# Shaping a minibinder against a phage minor tail protein

The target is a minor tail protein from an unclassified Caudoviricetes phage, possibly a single domain of it: MSKREQVLNALFARLSALSDVEVKRNAVLPVKIPDKGLIVLRDGNVGEPDVLLSPACYVFHHKAEIEVLIQQEDNADNDAKLDRVLEAIGRIISVDVTLSGLIDYMRAEPPEFIEQPVDGGLTIKGAVVPIVLEYTTTNALL

The starting design is a 63-residue minibinder: PTEEEVEKMDQEELKEEYRELAKEYQSRGKKIPRLQLRLFEAALNAGDISRLRFAVKYIMRRM

Predicted complex (target, then binder):
């Protein structure tokens, strides 16, 4: 298993500990958002590595994305529910920025918010949180 | 197209229109957030034509 895949799996495992929201990885979005909300971890953009010499190694600043989708039975509840989920993610990130030493560090970037009204229905409110994952390999595929 | 015309489009027409509107957004220095594009795709996969029509009108209004 590549370093990249180990890192994404470790982050996914930490997010999956959240019980008040459904958590998936790279899933196709459902048309109906689960009542408790949905988190989808996306592989994101690995980016161009920094190349160090002596010895040669590749330092990645991999931007994974955490997508959060909320659709409550009362639209007025969306903001508070989304905020609670984002806070829970923030605590997971801050508890151990090294993923048990698997990476050098991770940090969340500020969320980008979206809304999608639904005709005659309940608005979907969402956020995308980039997570920067810094790790080093000897090869971009390893 | 007008919103009235969008109400008459079928699923394939709505898919094409959304794609054309996304290009127009980009030409104006805007972009449709990726998560919003994924929500449109979910509606396509479900065949939810009402959501497709509303999503197209939504981005038209924000042009």
């Amino acid at each position: 298993m590549s370093k990249r895949e180990q890192v994404l799996n470790a982050l996914f495992a930490r997010l999956s500990a959240l019980s008040d929201v459904e958590v998936k990885r790279n899933a196709v979005l459902p048309v109906k958002i689960p009542d408790k909300g949905l988190i989808v971890l996306r592989d994101g953009n690995v980016g161009e590595p920094d190349v160090l010499l002596s010895p040669a190694c590749y330092v990645f600043h991999h931007k994974a994305e955490i997508e959060v989708l909320i659709q409550q039975e009362d639209n007025a509840d969306n903001d508070a529910k989304l905020d609670r989920v984002l806070e829970a993610i923030g605590r997971i990130i801050s508890v151990d920025v090294t993923l048990s030493g698997l990476i050098d560090y991770m940090r969340a970037e500020p969320p980008e918010f979206i809304e999608q009204p639904v005709d005659g229905g309940l608005t979907i409110k969402g956020a995308v949180v980039p997570i920067v994952l810094e790790y080093t390999t000897t090869n971009a595929l390893l | 197209p007008t919103e009235e015309e969008v109400e008459k489009m079928d699923q394939e027409e709505l898919k094409e229109e959304y794609r054309e509107l996304a290009k127009e957004y980009q030409s104006r220095g805007k972009k449709i957030p990726r998560l919003q594009l994924r929500l449109f795709e979910a509606a396509l996969n479900a065949g939810d034509i009402s959501r497709l029509r509303f999503a197209v009108k939504y981005i038209m209004r924000r042009m």

The site consists of target strands and two nearby loops, one carrying L29 and V31, the other P117, V118 and D119. Binder helix 3 lays L35 and L39 across a largely hydrophobic patch that includes target L69, I114, I124 and V128. Beside it, binder R34 and R38 form salt bridges with target E65 and E67, while helix 4 meets the loops.

All structures and outcomes here come from prediction, not from measurements of affinity. Each mutant is compared with the working design, the best one so far, and mutations always refer to the binder.

## Helices 3 and 4

R51I, in helix 4, ranks level with the starting design. The arginine hydrogen-bonds to the backbone of target V31 and rests against target V31 and V118. Isoleucine retains only the V118 contact, while binder D48 replaces A46 against V31. The hydrogen bond appears dispensable in this setting.

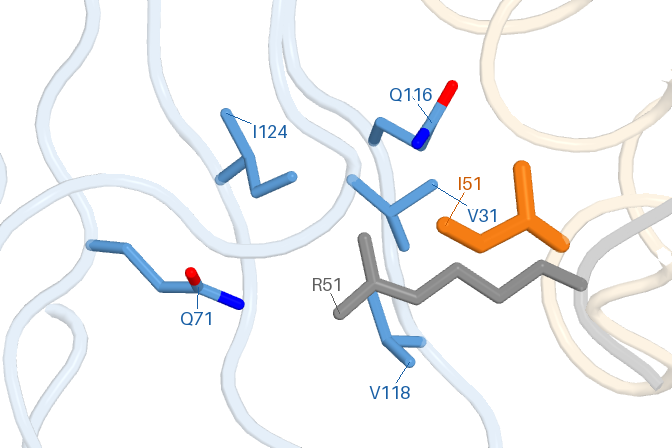
R51I near target V31, Q116 and V118, with the old side chain gray, the new one orange and target residues blue, as in all close-ups. In every panel, a dashed line is a polar contact in that particular model; only those that persist from model to model count as bonds in the text.

R51L also leaves predicted binding about the same. Leucine cannot make the side-chain hydrogen bond, but it touches both target valines, suggesting that a hydrocarbon side chain can stand in for arginine here. Neither mutation is kept.

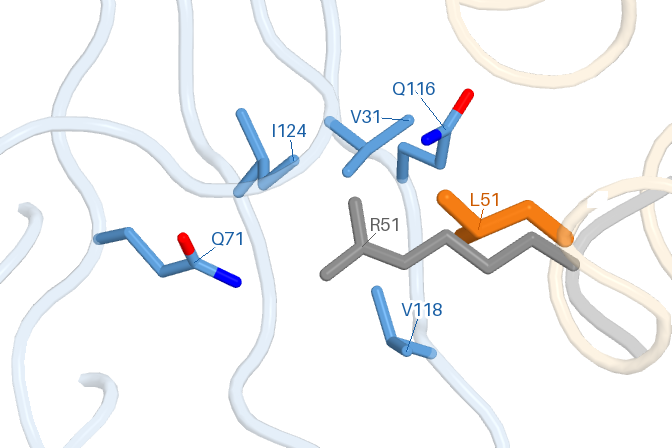
R51L beside target V31, Q116, V118 and I124.

L35F, in helix 3, scores far below the working design. The leucine sits among target E67, L69, I114 and V128, and with phenylalanine the complex can no longer be modelled reliably. Both residues are hydrophobic, so the likely problem is shape: a broad, rigid ring may not fit where a branched chain does.

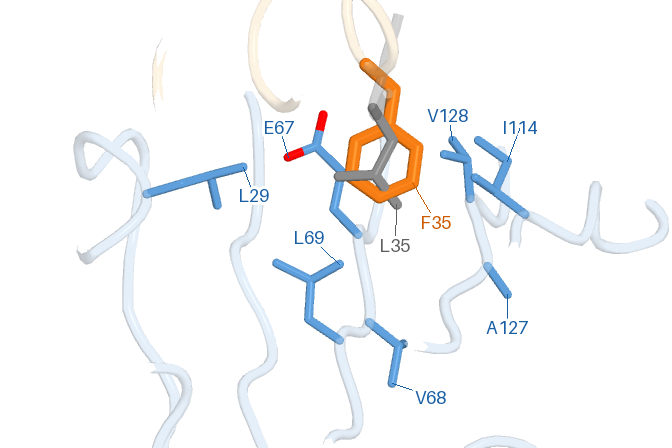
L35F among target E67, L69, I114 and V128.

L39A, one turn along, is a much poorer predicted binder. L39 spans target L29, L69, Q116 and I124, whereas the alanine mutant has no dependable placement on the target. A lone methyl group probably leaves too much of this patch uncovered.

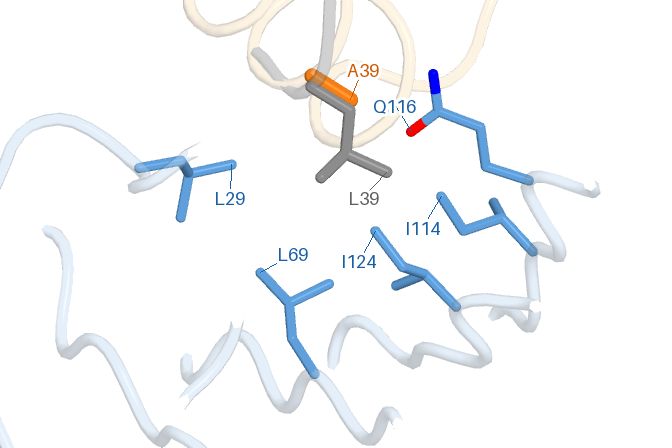
L39A with target L29, L69, Q116 and I124.

F54N, in helix 4, scores on a par with the working design and is set aside. Phenylalanine lies against target P117 and D119, and the smaller, polar asparagine reaches only D119. Elsewhere, binder Q36 gains a hydrogen bond to the backbone of target E115, and binder R51 leaves target V118. The starting design does not seem to depend on this ring.

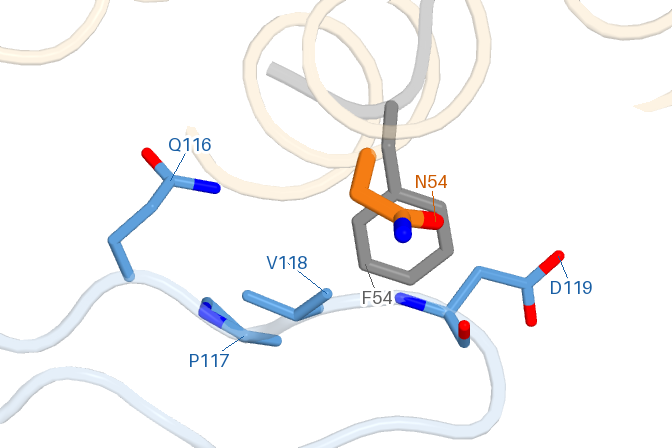
F54N beside target P117, V118 and D119.

R34H/L35I/L39F/R51M ranks far worse, and its binding mode is uncertain. It replaces the arginine paired with target E65, reshapes both central leucines and removes the side chain that bonds to the backbone of target V31. The earlier single mutants make positions 35 and 39 plausible suspects, but the four effects cannot be separated.

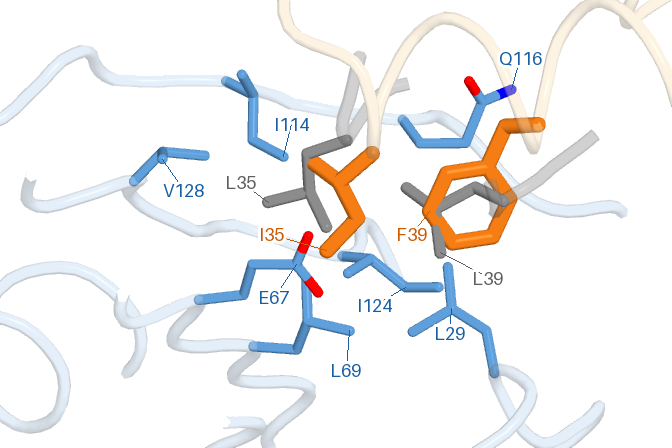
The L35I and L39F mutations with target L29, L69, I114, I124 and V128.

## The loops flanking helix 3

D48V makes no clear difference to the prediction and is not retained. This residue lies in the loop after helix 3, where aspartate and valine alike only graze target V31. Extra hydrophobicity probably offers little when the side chain hardly reaches its partner.

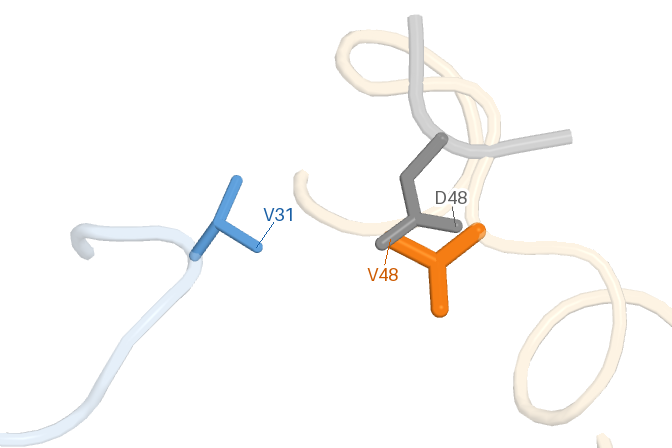
D48V near target V31.

K31R, in the loop before helix 3, is predicted to boost binding. The lysine has no consistent partner, while arginine forms a salt bridge with target E112. Binder Q36 also gains a hydrogen bond to the backbone of target E115. The charge is unchanged, so the advantage may come from arginine's longer reach and its flat guanidinium group, which pairs well with a carboxylate. This mutant becomes the working design.

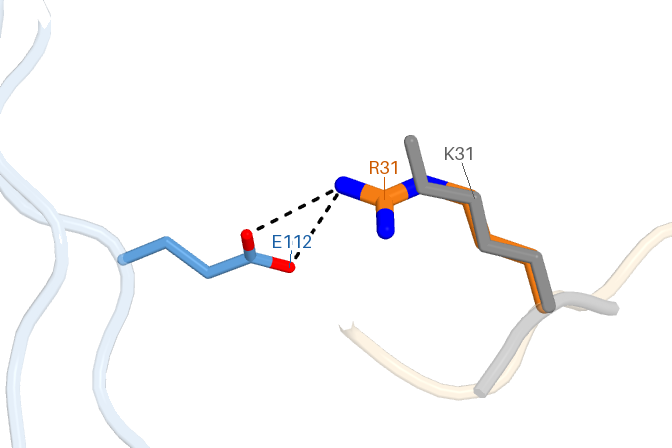
K31R with target E112.

## Helix 4 and the supporting helix 2

F54W comes out far behind in the prediction. In the working design, F54 touches target P117, V118 and D119, but tryptophan meets only P117. Binder S50 loses a hydrogen bond to target D119, and binder A42 and R51 lose contact with target L29 and V31, respectively. New contacts, including a salt bridge from binder R53 to target D119, evidently do not compensate. With these neighbors, the larger ring seems to unsettle the fit to both loops.

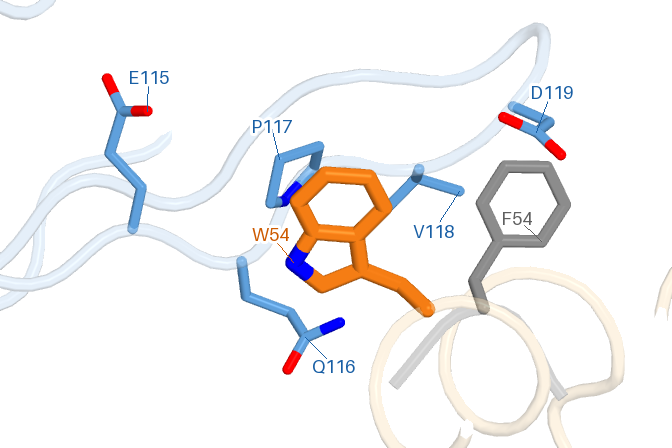
F54W beside target Q116, P117, V118 and D119.

E20R/A22L/S27G/F54Y ranks worse than the working design. The first three mutations lie in helix 2 and have no lasting target contact before or after. Tyrosine 54 touches target Q116 and P117, giving up V118 and D119. Binder R31 loses its salt bridge, and binder P33 leaves target I114. Those losses could explain the decline, though they cannot be assigned to any one mutation.

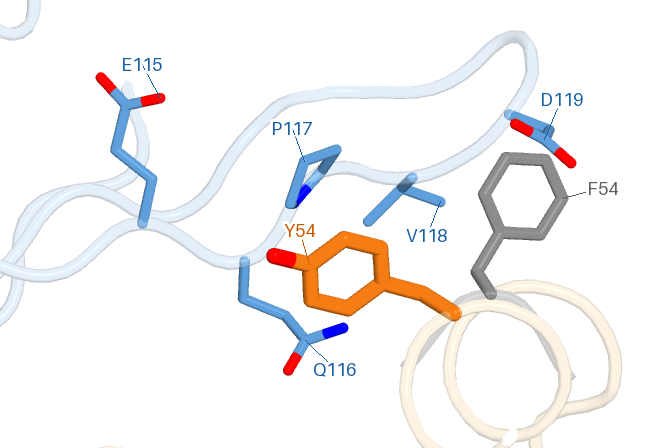
The F54Y mutation with target Q116, P117, V118 and D119.

A22L alone is also a poorer predicted binder. Neither side chain engages the target, yet the same contacts of binder R31 and P33 disappear, while helix 4 makes new ones with target Q116 and D119. The effect is presumably indirect, and the contacts do not reveal how it travels from helix 2.

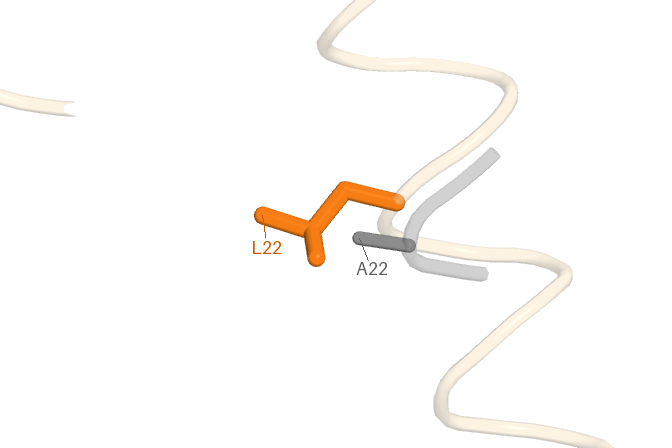
A22L, with the old binder laid onto the new pose and no target residue close enough to draw.

R51I, now tested alongside R31, is predicted to diminish binding sharply. Arginine's hydrogen bond to the backbone of target V31 and its packing with V31 and V118 give way to glancing contact with V31 and Q116. Binder A42 also loses target L29. When this mutation was neutral, isoleucine still reached target V118, so its value may depend on how the surrounding interface positions it. The working design still carries only K31R.

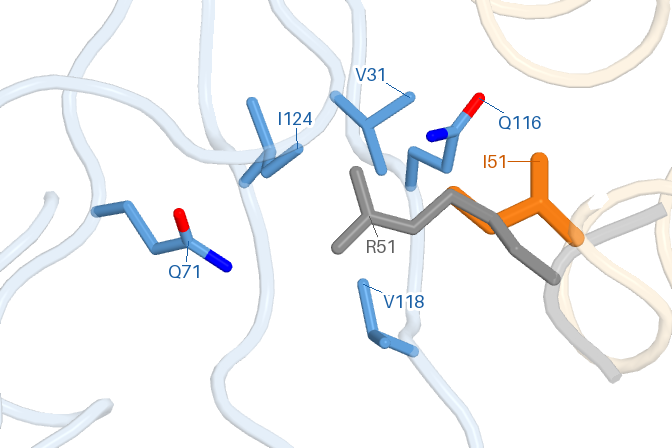
R51I near target V31, Q116, V118 and I124.

## Helix 3 and its surroundings

R38W/L39Y/D48V/S50R scores far below the working design. Tryptophan 38 finds hydrophobic partners in target L29, I33, L69 and I124, but gives up arginine's salt bridge with target E67. Tyrosine 39 lies against target I114, Q116 and P117, away from the leucine's partners L29, L69 and I124. V48 has no regular contact, and R50 touches target D119 without serine's hydrogen bond.

The whole binder shifts: its R34 now pairs with target E67, and its R31 and Q36 lose their bonds to target E112 and Q116. No single mutation can be blamed, but the added hydrophobic contacts do not appear to repay the disruption.

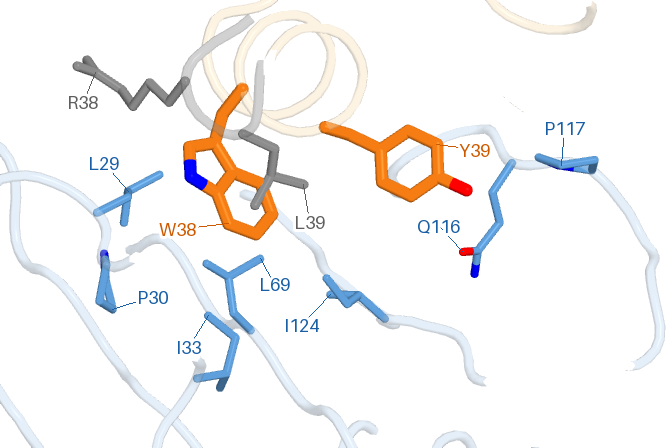
The R38W and L39Y mutations with target L29, I33, L69, Q116 and I124.

A42M, in helix 3, ranks much worse. The alanine fits against target L29 and V31, whereas methionine touches only L29. Binder L39 also loses target L29 and L69, and binder Q36 loses its hydrogen bond to target Q116. The longer side chain probably acts as a wedge where the helix needs to lie close.

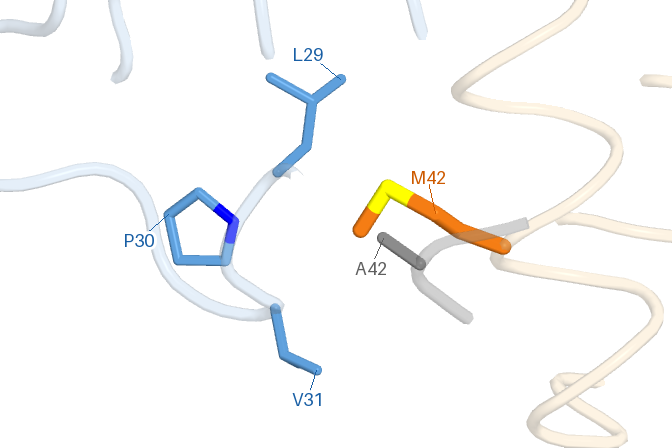
A42M against target L29, P30 and V31.

F40W/D48H/R51I/F54W comes out ahead in the prediction. In helix 3, F40 has no stable target contact, but tryptophan brings a ring NH and hydrogen-bonds to target Q116. H48 rests against target V31, which aspartate only skimmed. I51 trades arginine's hold on target V31 for Q116 while keeping V118, and W54 covers target Q116 and P117 in place of P117, V118 and D119. Hydrogen bonds from binder Q36 to target E115 and from binder S50 to target D119 are lost.

R51I and F54W each fared very badly alone on this same working design, so their effects depend on their neighbors. One possible reading is that H48 takes over at target V31 while the other three gather around target Q116. No mutant isolates the source of the gain, and all four mutations enter the working design.

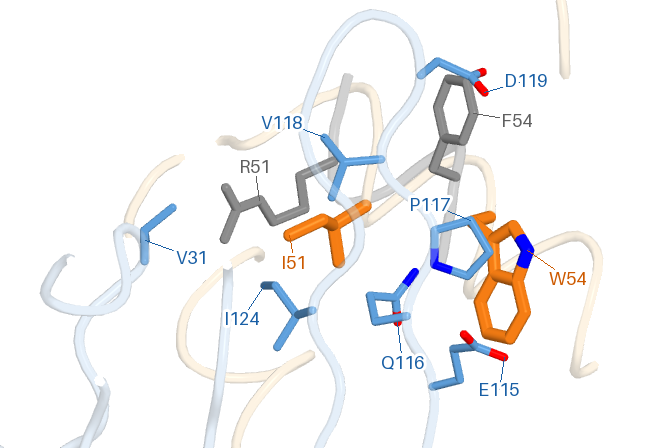
The F54W and R51I mutations with target V31, Q116, P117, V118 and D119.

A43F, in helix 3, ranks about even with the new working design and is left out. Alanine only brushes target V31, while phenylalanine reaches target V31, V118 and I124. However, binder A46 and H48 lose V31, and binder I51 loses V118. The ring seems mostly to take over surface that was already covered.

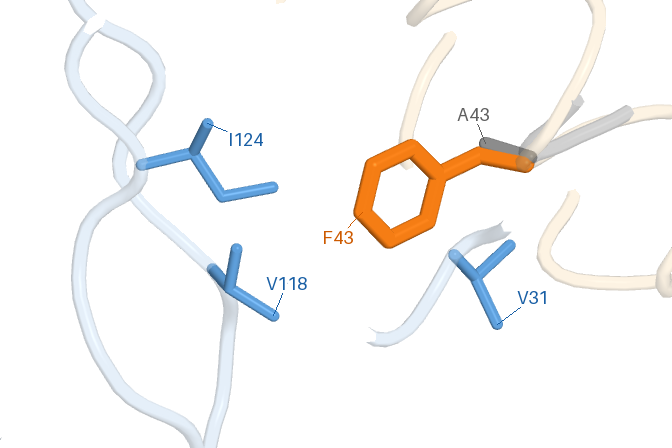
A43F among target V31, V118 and I124.

L35Y/Q36K/R38K/H48Q is a far poorer predicted binder, with no trustworthy model of the complex. It replaces the central leucine, the glutamine bonded to target Q116, the arginine paired with target E67 and the histidine against target V31. An aromatic ring at position 35 recalls L35F and may again fit badly, though the other mutations could contribute.

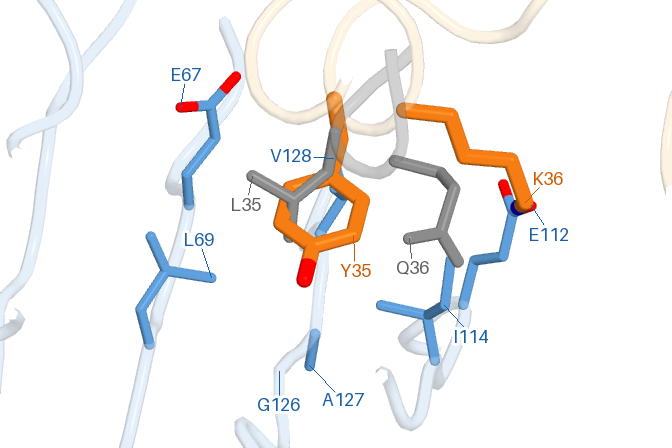
The L35Y and Q36K mutations with target E67, L69, E112, I114 and V128.

A22L, retested on the design carrying K31R/F40W/D48H/R51I/F54W, scores above it and is kept. Position 22 in helix 2 still makes no sustained target contact, and no interface contacts are gained or lost. Leucine might alter the binder's internal packing in a way that suits this version, but the contacts do not explain the reversal from its earlier result.

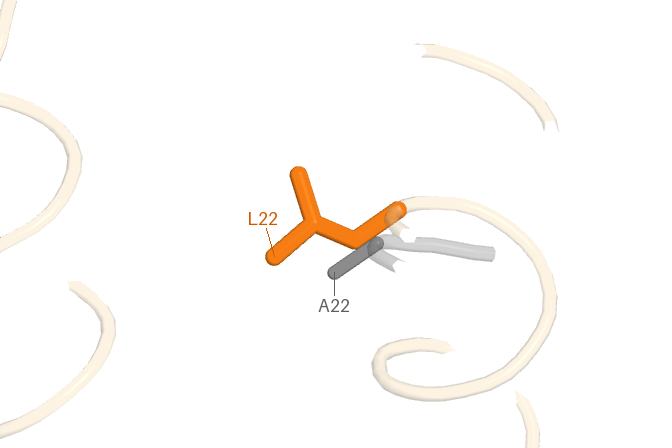
A22L, with no target residue near enough to be shown.

## The assembled interface

The best design overall carries A22L/K31R/F40W/D48H/R51I/F54W. It ranks far better than the start, and its interface is predicted with confidence.

Its sequence is: PTEEEVEKMDQEELKEEYRELLKEYQSRGKRIPRLQLRLWEAALNAGHISILRWAVKYIMRRM

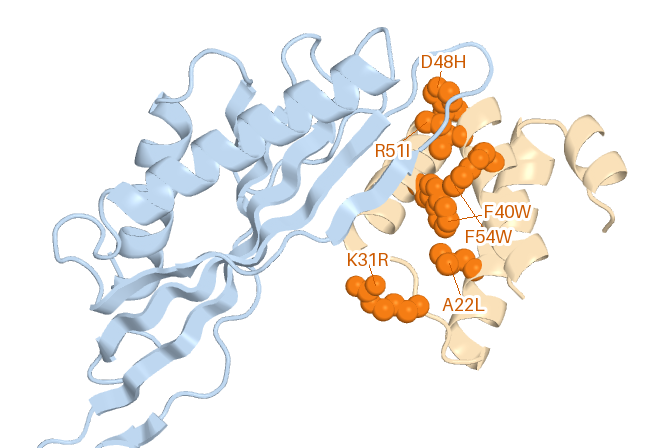
The final complex, with the target pale blue, the binder pale orange and side chains that differ from the start as orange spheres.

The predictions favor leucines at binder positions 35 and 39 over the target's hydrophobic strand surface, with a small alanine at 42 beside target L29. Around that center, they favor arginines at binder positions 31, 34 and 38, paired with target E112, E65 and E67. Only R31 is supported by a single mutation; the other two were replaced only in combinations.

Toward the target's loops, the favored arrangement has binder Q36 and W40 hydrogen-bonding to target Q116, binder H48 against target V31, and the hydrophobic binder I51 and W54 covering target Q116, P117 and V118. Positions 40, 48, 51 and 54 are best treated as a set, and leucine at 22 is favored only in their company.

The predictions argue against aromatic rings at position 35, shrinking L39 to alanine, lengthening A42 to methionine, and introducing I51 or W54 alone into the K31R design. They also give little reward for bulk that merely displaces existing contacts.